# An antibody Fv against a bacterial PIN domain

The starting design was an antibody Fv set against a helical face of a bacterial PIN domain-containing protein and the strand at its C terminus.

Target sequence: MPGITFDAGGLIAVDRHERRITVLLARASETRARVTIPASVLAQAIRKPERQVRLARLIRQPTTDVIDLDRVDATHVGRLLAVSGTADIVDAHVVVCARRAHQRVVTSDPDDLLRLDPSLEVLVV

Starting design: VH: EVQLVESGGGLVQPGGSLRLSCAASGFTDEFSVMHWVRQAPGKGLEWVAYILPSSGITYYADSVKGRFTISADTSKNTAYLQMNSLRAEDTAVYYCARGHFLLLNKGIPYWGQGTLVTVSS VL: DIQMTQSPSSLSASVGDRVTITCRASQSVSSILAWYQQKPGKAPKLLIYSASRLQSGVPSRFSGSRSGTDFTLTISSLQPEDFATYYCQQSKNDPITFGQGTKVEIK

Numbering runs sequentially along each chain, and binder residues carry a VH or VL label. All structures and outcomes here were computed, and none was measured experimentally.

CDR-H3 lay in the middle, with VH F101 against target R19, R20 and V23 and VH L102 pairing its backbone with target V124. On one flank, VH E30 formed a salt bridge with target R27. On the other, VL S30, S31 and R66 met the acidic target residues D109 and D111, while VL D94 paired with target R19 and R20.

## VH F101R

The way I see it, VH F101R was a large loss for predicted binding. The phenylalanine had rested on target R19, R20 and V23, its backbone hydrogen-bonded to R20. With arginine, no reliable pose emerged. I suspect this patch needs a hydrophobic ring, and a positive charge beside the target's arginines would hardly help.

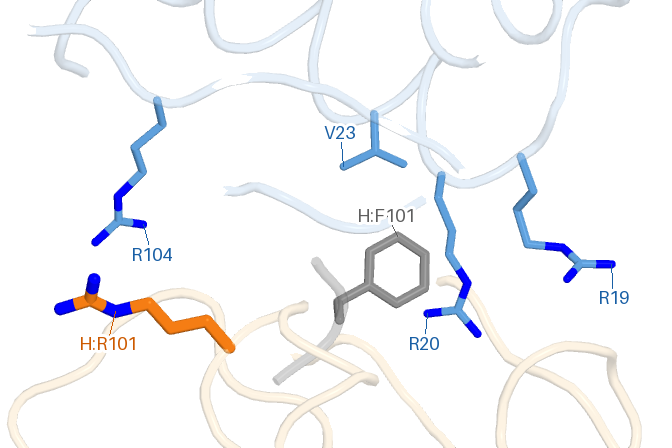
VH F101R laid onto the earlier pose near target R19, R20, V23 and R104, with the old side chain gray, the new one orange and the target's residues blue. In every panel, a dashed line is a polar contact in that particular model; the text follows the consensus of the predictions, so the two can differ.

## VH F31Y

VH F31Y rendered the binder neither more nor less potent in the prediction. In CDR-H1, phenylalanine had packed against target V23 and R27. Tyrosine only grazed those and target M1 and L24, while VH L52 settled onto V23, perhaps compensating. The parent sequence stayed.

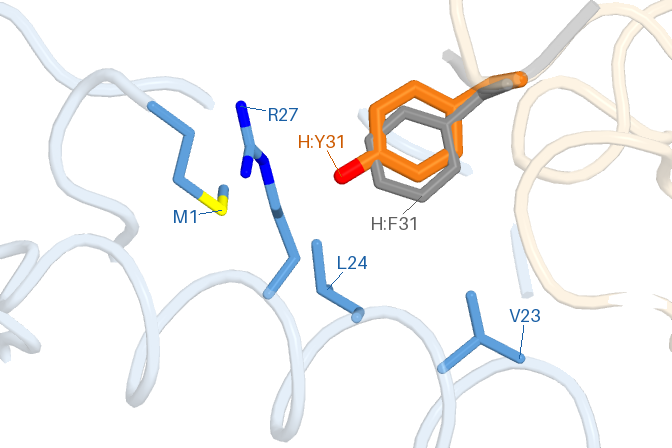
VH F31Y with target M1, V23, L24 and R27.

## VL I96Y

Incorporating VL I96Y boosted predicted affinity. The CDR-L3 isoleucine had made no lasting contact, whereas tyrosine hydrogen-bonded to target R20. Its longer reach and hydroxyl probably let it serve an arginine already central to the interface. This design became the parent sequence.

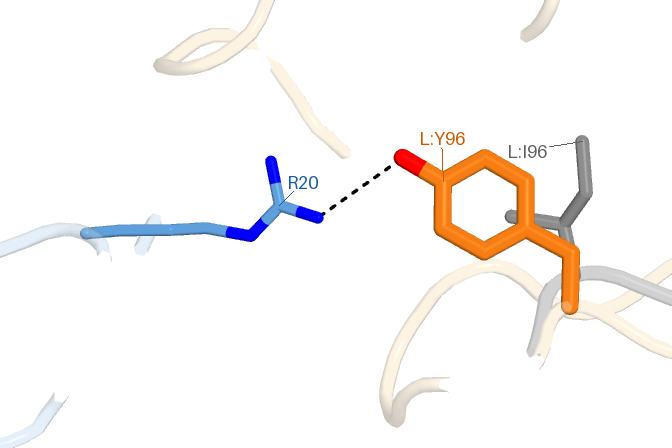
VL I96Y with target R20.

## VL S31Y

Applied to this binder, VL S31Y was predicted to be severely detrimental. The CDR-L1 serine had hydrogen-bonded to target D111; tyrosine lay against target L114 instead. VL S30 shifted its hydrogen bond from target D109 to D111, and VH L104 and N105 lost their packing on target V125 and V124, respectively. The bulky ring seems to have disturbed the fit well beyond its own loop, and it was dropped.

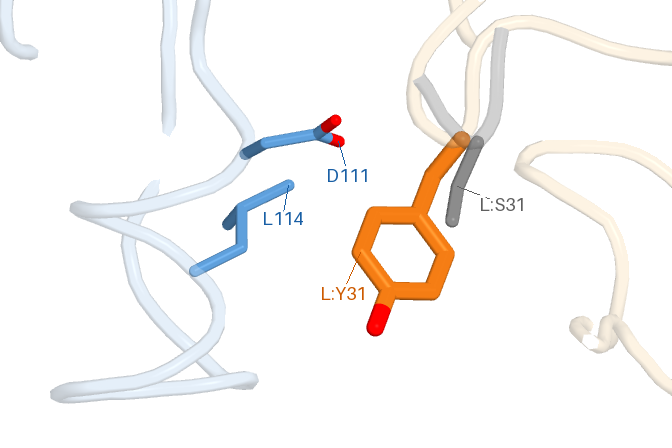
VL S31Y with target D111 and L114, the old binder laid onto the new pose.

## VH V33S

As I read it, VH V33S was a loss for modelled binding, and it was not kept. Neither residue at this CDR-H1 position touched the target consistently, so the contacts offer no explanation. The valine may have supported the surrounding loops.

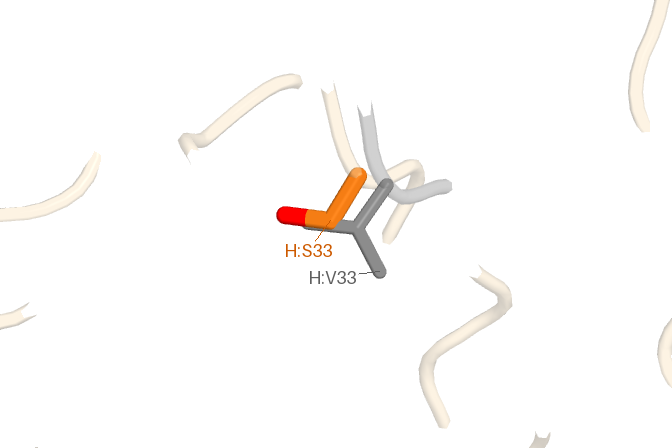
VH V33S, with no target residue close enough to be drawn.

## VH F31T + VH L52F + VL Y96W

Together, VH F31T + VH L52F + VL Y96W rendered the binder far less potent in the model. VH F52 packed on target V23 more fully than leucine had, but VH T31 only brushed target R27, and VL W96 gave up the tyrosine's hydrogen bond to target R20. VH Y50 and F101 also lost their hydrogen bonds to R20, and VH E30 its salt bridge to R27. Fresh packing by VH I57 and F101 apparently could not replace these polar contacts. No single swap could be blamed, and none was kept.

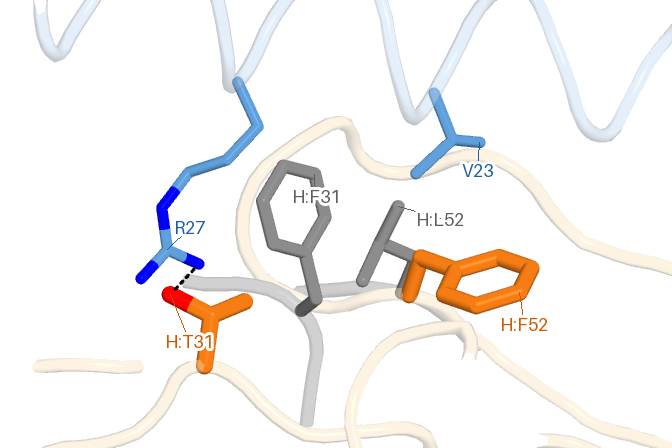
VH F31T and VH L52F with target V23 and R27, the old binder laid onto the new pose.

## VH L103R

Incorporating VH L103R raised the computed affinity, and it entered the parent sequence. The CDR-H3 leucine had packed on target L123, whereas arginine merely skimmed the target from E121 to V124. Attraction to the acidic E121 is conceivable, but no salt bridge appeared, and the contacts do not really account for the gain.

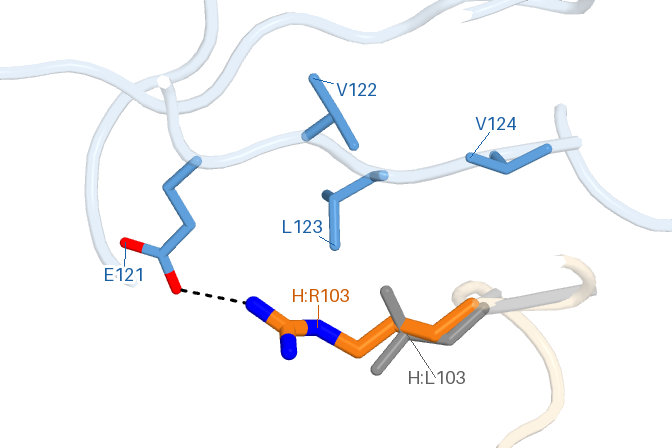
VH L103R with target E121, V122, L123 and V124.

## VH I57V + VL R53S + VL K92R

The combination VH I57V + VL R53S + VL K92R was predicted to be beneficial, and all three were carried forward. VL R92 kept the lysine's hydrogen bond to the target S108 backbone and also reached the backbone of target V125, as a broad guanidinium group can. VH V57 stayed on target R19 but let go of V23, and VL position 53 had no stable contact before or after. The added hydrogen bond is a plausible cause, though no design isolated it.

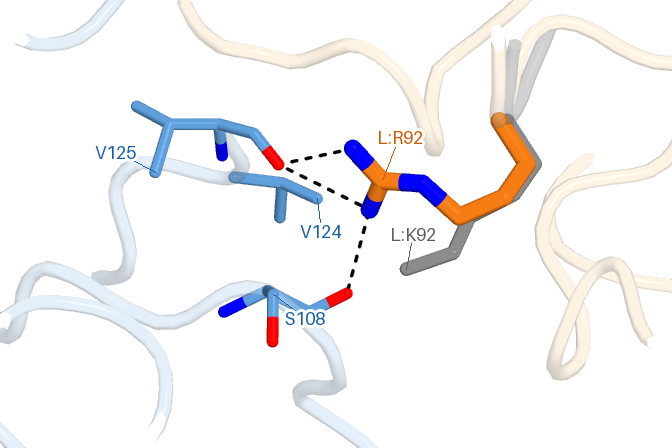
VL K92R with target S108, V124 and V125.

## VH L52Q

To my eye, VH L52Q was a non-event for predicted binding. Glutamine, like leucine, made only glancing contact with target V23 from CDR-H2. VH F31 and S55 gained packing on that target helix without evident benefit, and the parent sequence stood.

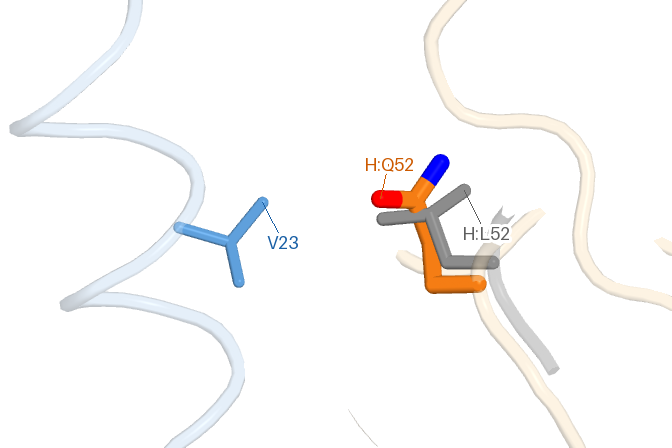
VH L52Q with target V23.

## VH L52F + VH S55I + VH L104V

VH L52F + VH S55I + VH L104V left the binder less potent by prediction. Both larger CDR-H2 residues packed on target V23, which their predecessors had only grazed. VH V104 kept target R20 and V124 and made a backbone hydrogen bond to the latter, but lost the leucine's contact with target V125. VH E30 also stopped packing on target R27. Either crowding or the shorter CDR-H3 side chain might have been responsible, and the set was discarded.

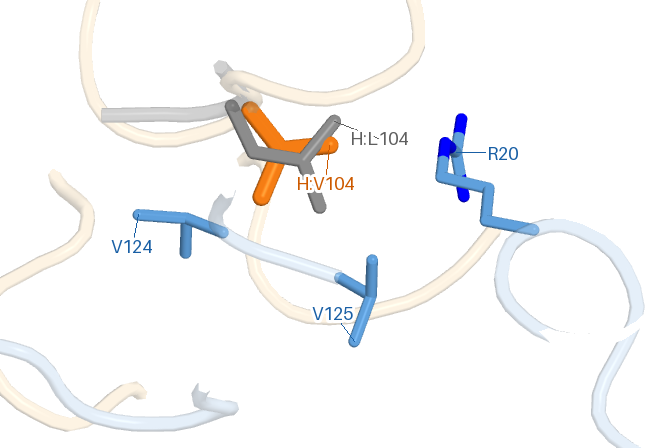
VH L104V with target R20, V124 and V125.

## VH M34S + VH R103L + VH N105D

Incorporating VH M34S + VH R103L + VH N105D did not appreciably alter predicted affinity, so the parent sequence remained. VH R103 had by then sat near the like-charged target R104; restoring leucine removed that pairing and recovered packing on target L123. VH D105 lay on target V124 as asparagine had, VH L104 gained a backbone hydrogen bond to V124, and VH position 34 remained out of steady contact. The other swaps may have offset the reversal, or the arginine may have mattered less in this background.

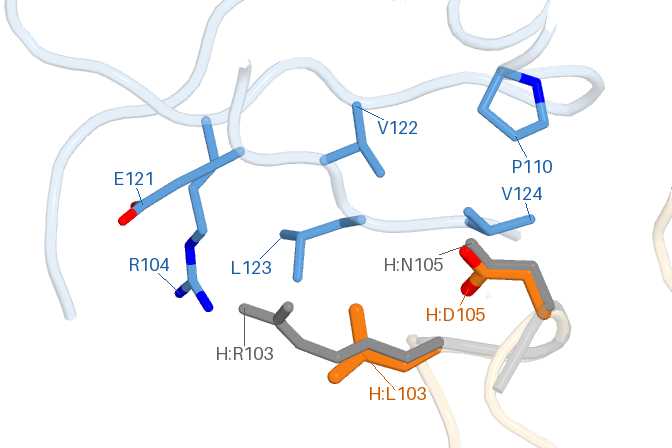
VH R103L and VH N105D with target R104, P110 and E121 through V124.

## VH F101Q

In this binder, VH F101Q was predicted to be highly detrimental and was rejected. Phenylalanine had covered target R20 and V23, with its backbone bonded to R20; glutamine yielded no dependable pose. Since a neutral side chain fared as badly as arginine, the missing ring is a likelier explanation than charge alone.

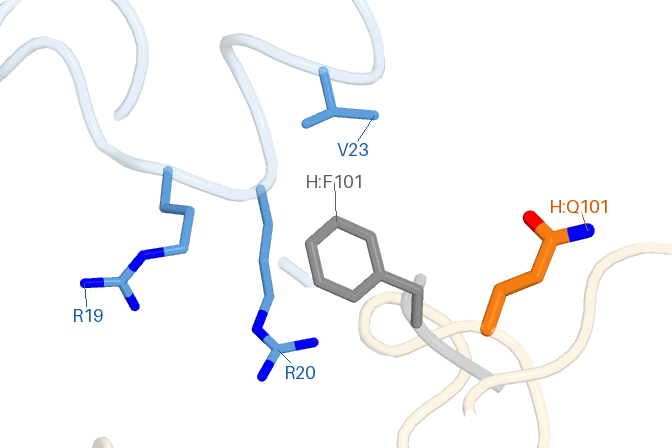
VH F101Q laid onto the earlier pose, with target R19, R20 and V23.

## VH L52G

The way I see it, VH L52G was another non-event for computed binding. The leucine's light touch on target V23 disappeared, while VH F31 and S55 again closed on the helix. This side chain seemed dispensable, but removing it earned no place in the parent sequence.

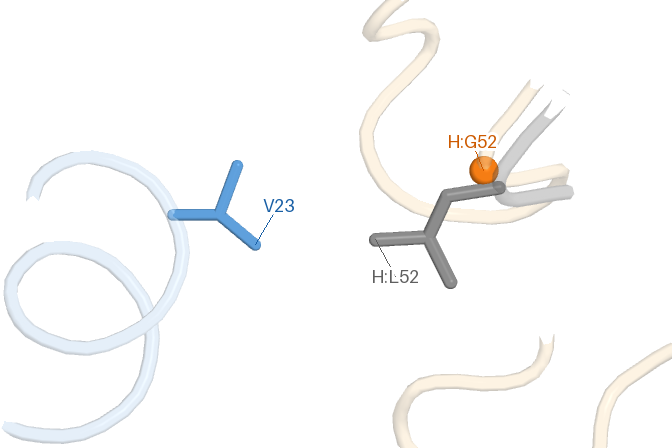
VH L52G with target V23.

## VH Y59G + VL S31R + VL I32T

VH Y59G + VL S31R + VL I32T rendered the modelled binder much less potent. VL R31 turned the serine's hydrogen bond with target D111 into a salt bridge, but VH G59 lost the tyrosine's packing on target R19, and VL T32 lost the isoleucine's on target V124. VH Y50 also released target R20, and VH L104 came off V124. The lost packing probably outweighed the charge pair, although the larger residue at VL 31 may itself have hurt. None was retained.

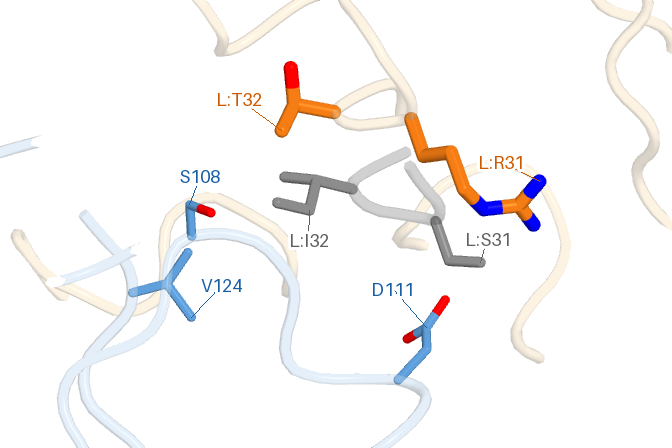
VL S31R and VL I32T with target S108, D111 and V124.

## VH S55D

Incorporating VH S55D left expected affinity about the same, and it was not adopted. Serine had brushed target V23, whereas aspartate formed a salt bridge with target R27. That arginine already had VH E30 as a partner, so another acid may have added little.

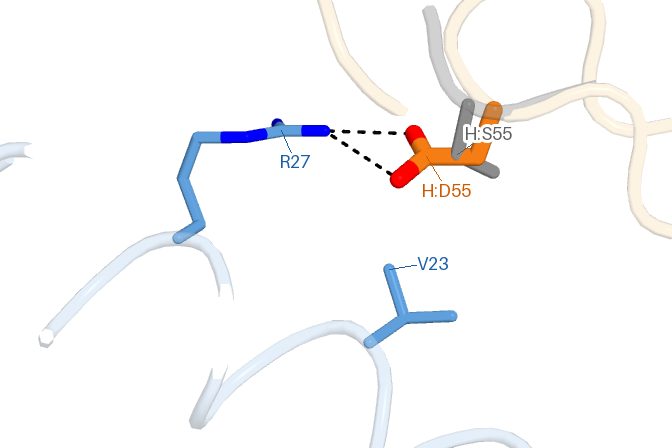
VH S55D with target V23 and R27.

## What this target wants

The best design carried VH I57V + VH L103R + VL R53S + VL K92R + VL I96Y. It had a confidently modelled interface and was predicted to bind far better than the start.

Final design: VH: EVQLVESGGGLVQPGGSLRLSCAASGFTDEFSVMHWVRQAPGKGLEWVAYILPSSGVTYYADSVKGRFTISADTSKNTAYLQMNSLRAEDTAVYYCARGHFLRLNKGIPYWGQGTLVTVSS VL: DIQMTQSPSSLSASVGDRVTITCRASQSVSSILAWYQQKPGKAPKLLIYSASSLQSGVPSRFSGSRSGTDFTLTISSLQPEDFATYYCQQSRNDPYTFGQGTKVEIK

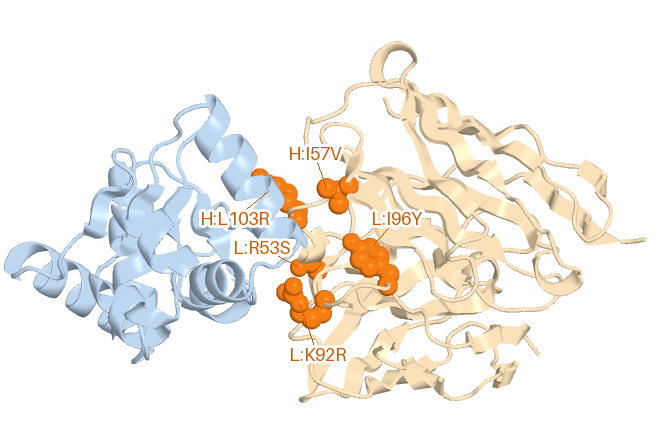
The whole final complex, target pale blue and binder pale orange, with side chains that differ from the start as orange spheres.

The predictions favor phenylalanine at VH 101 over target R20 and V23, with polar partners around R20: tyrosines at VH 50 and VL 96 and aspartate at VL 94. They favor a small hydrogen-bonding residue at VL 31, facing target D111. The best model also kept VH E30 on target R27, VH Y59 on target R19, and hydrophobic VH L102, VH L104 and VL I32 along the target's C terminus, though these were not tested singly. Arginine was favored at VH 103, for unclear reasons, and at VL 92 as part of a group.

The predictions argue against polar replacements for VH F101, bulk at VL 31 and serine at VH 33. VH 52 and 55 tolerated change, but neither extra bulk against target V23 nor another acid beside target R27 came with a predicted gain.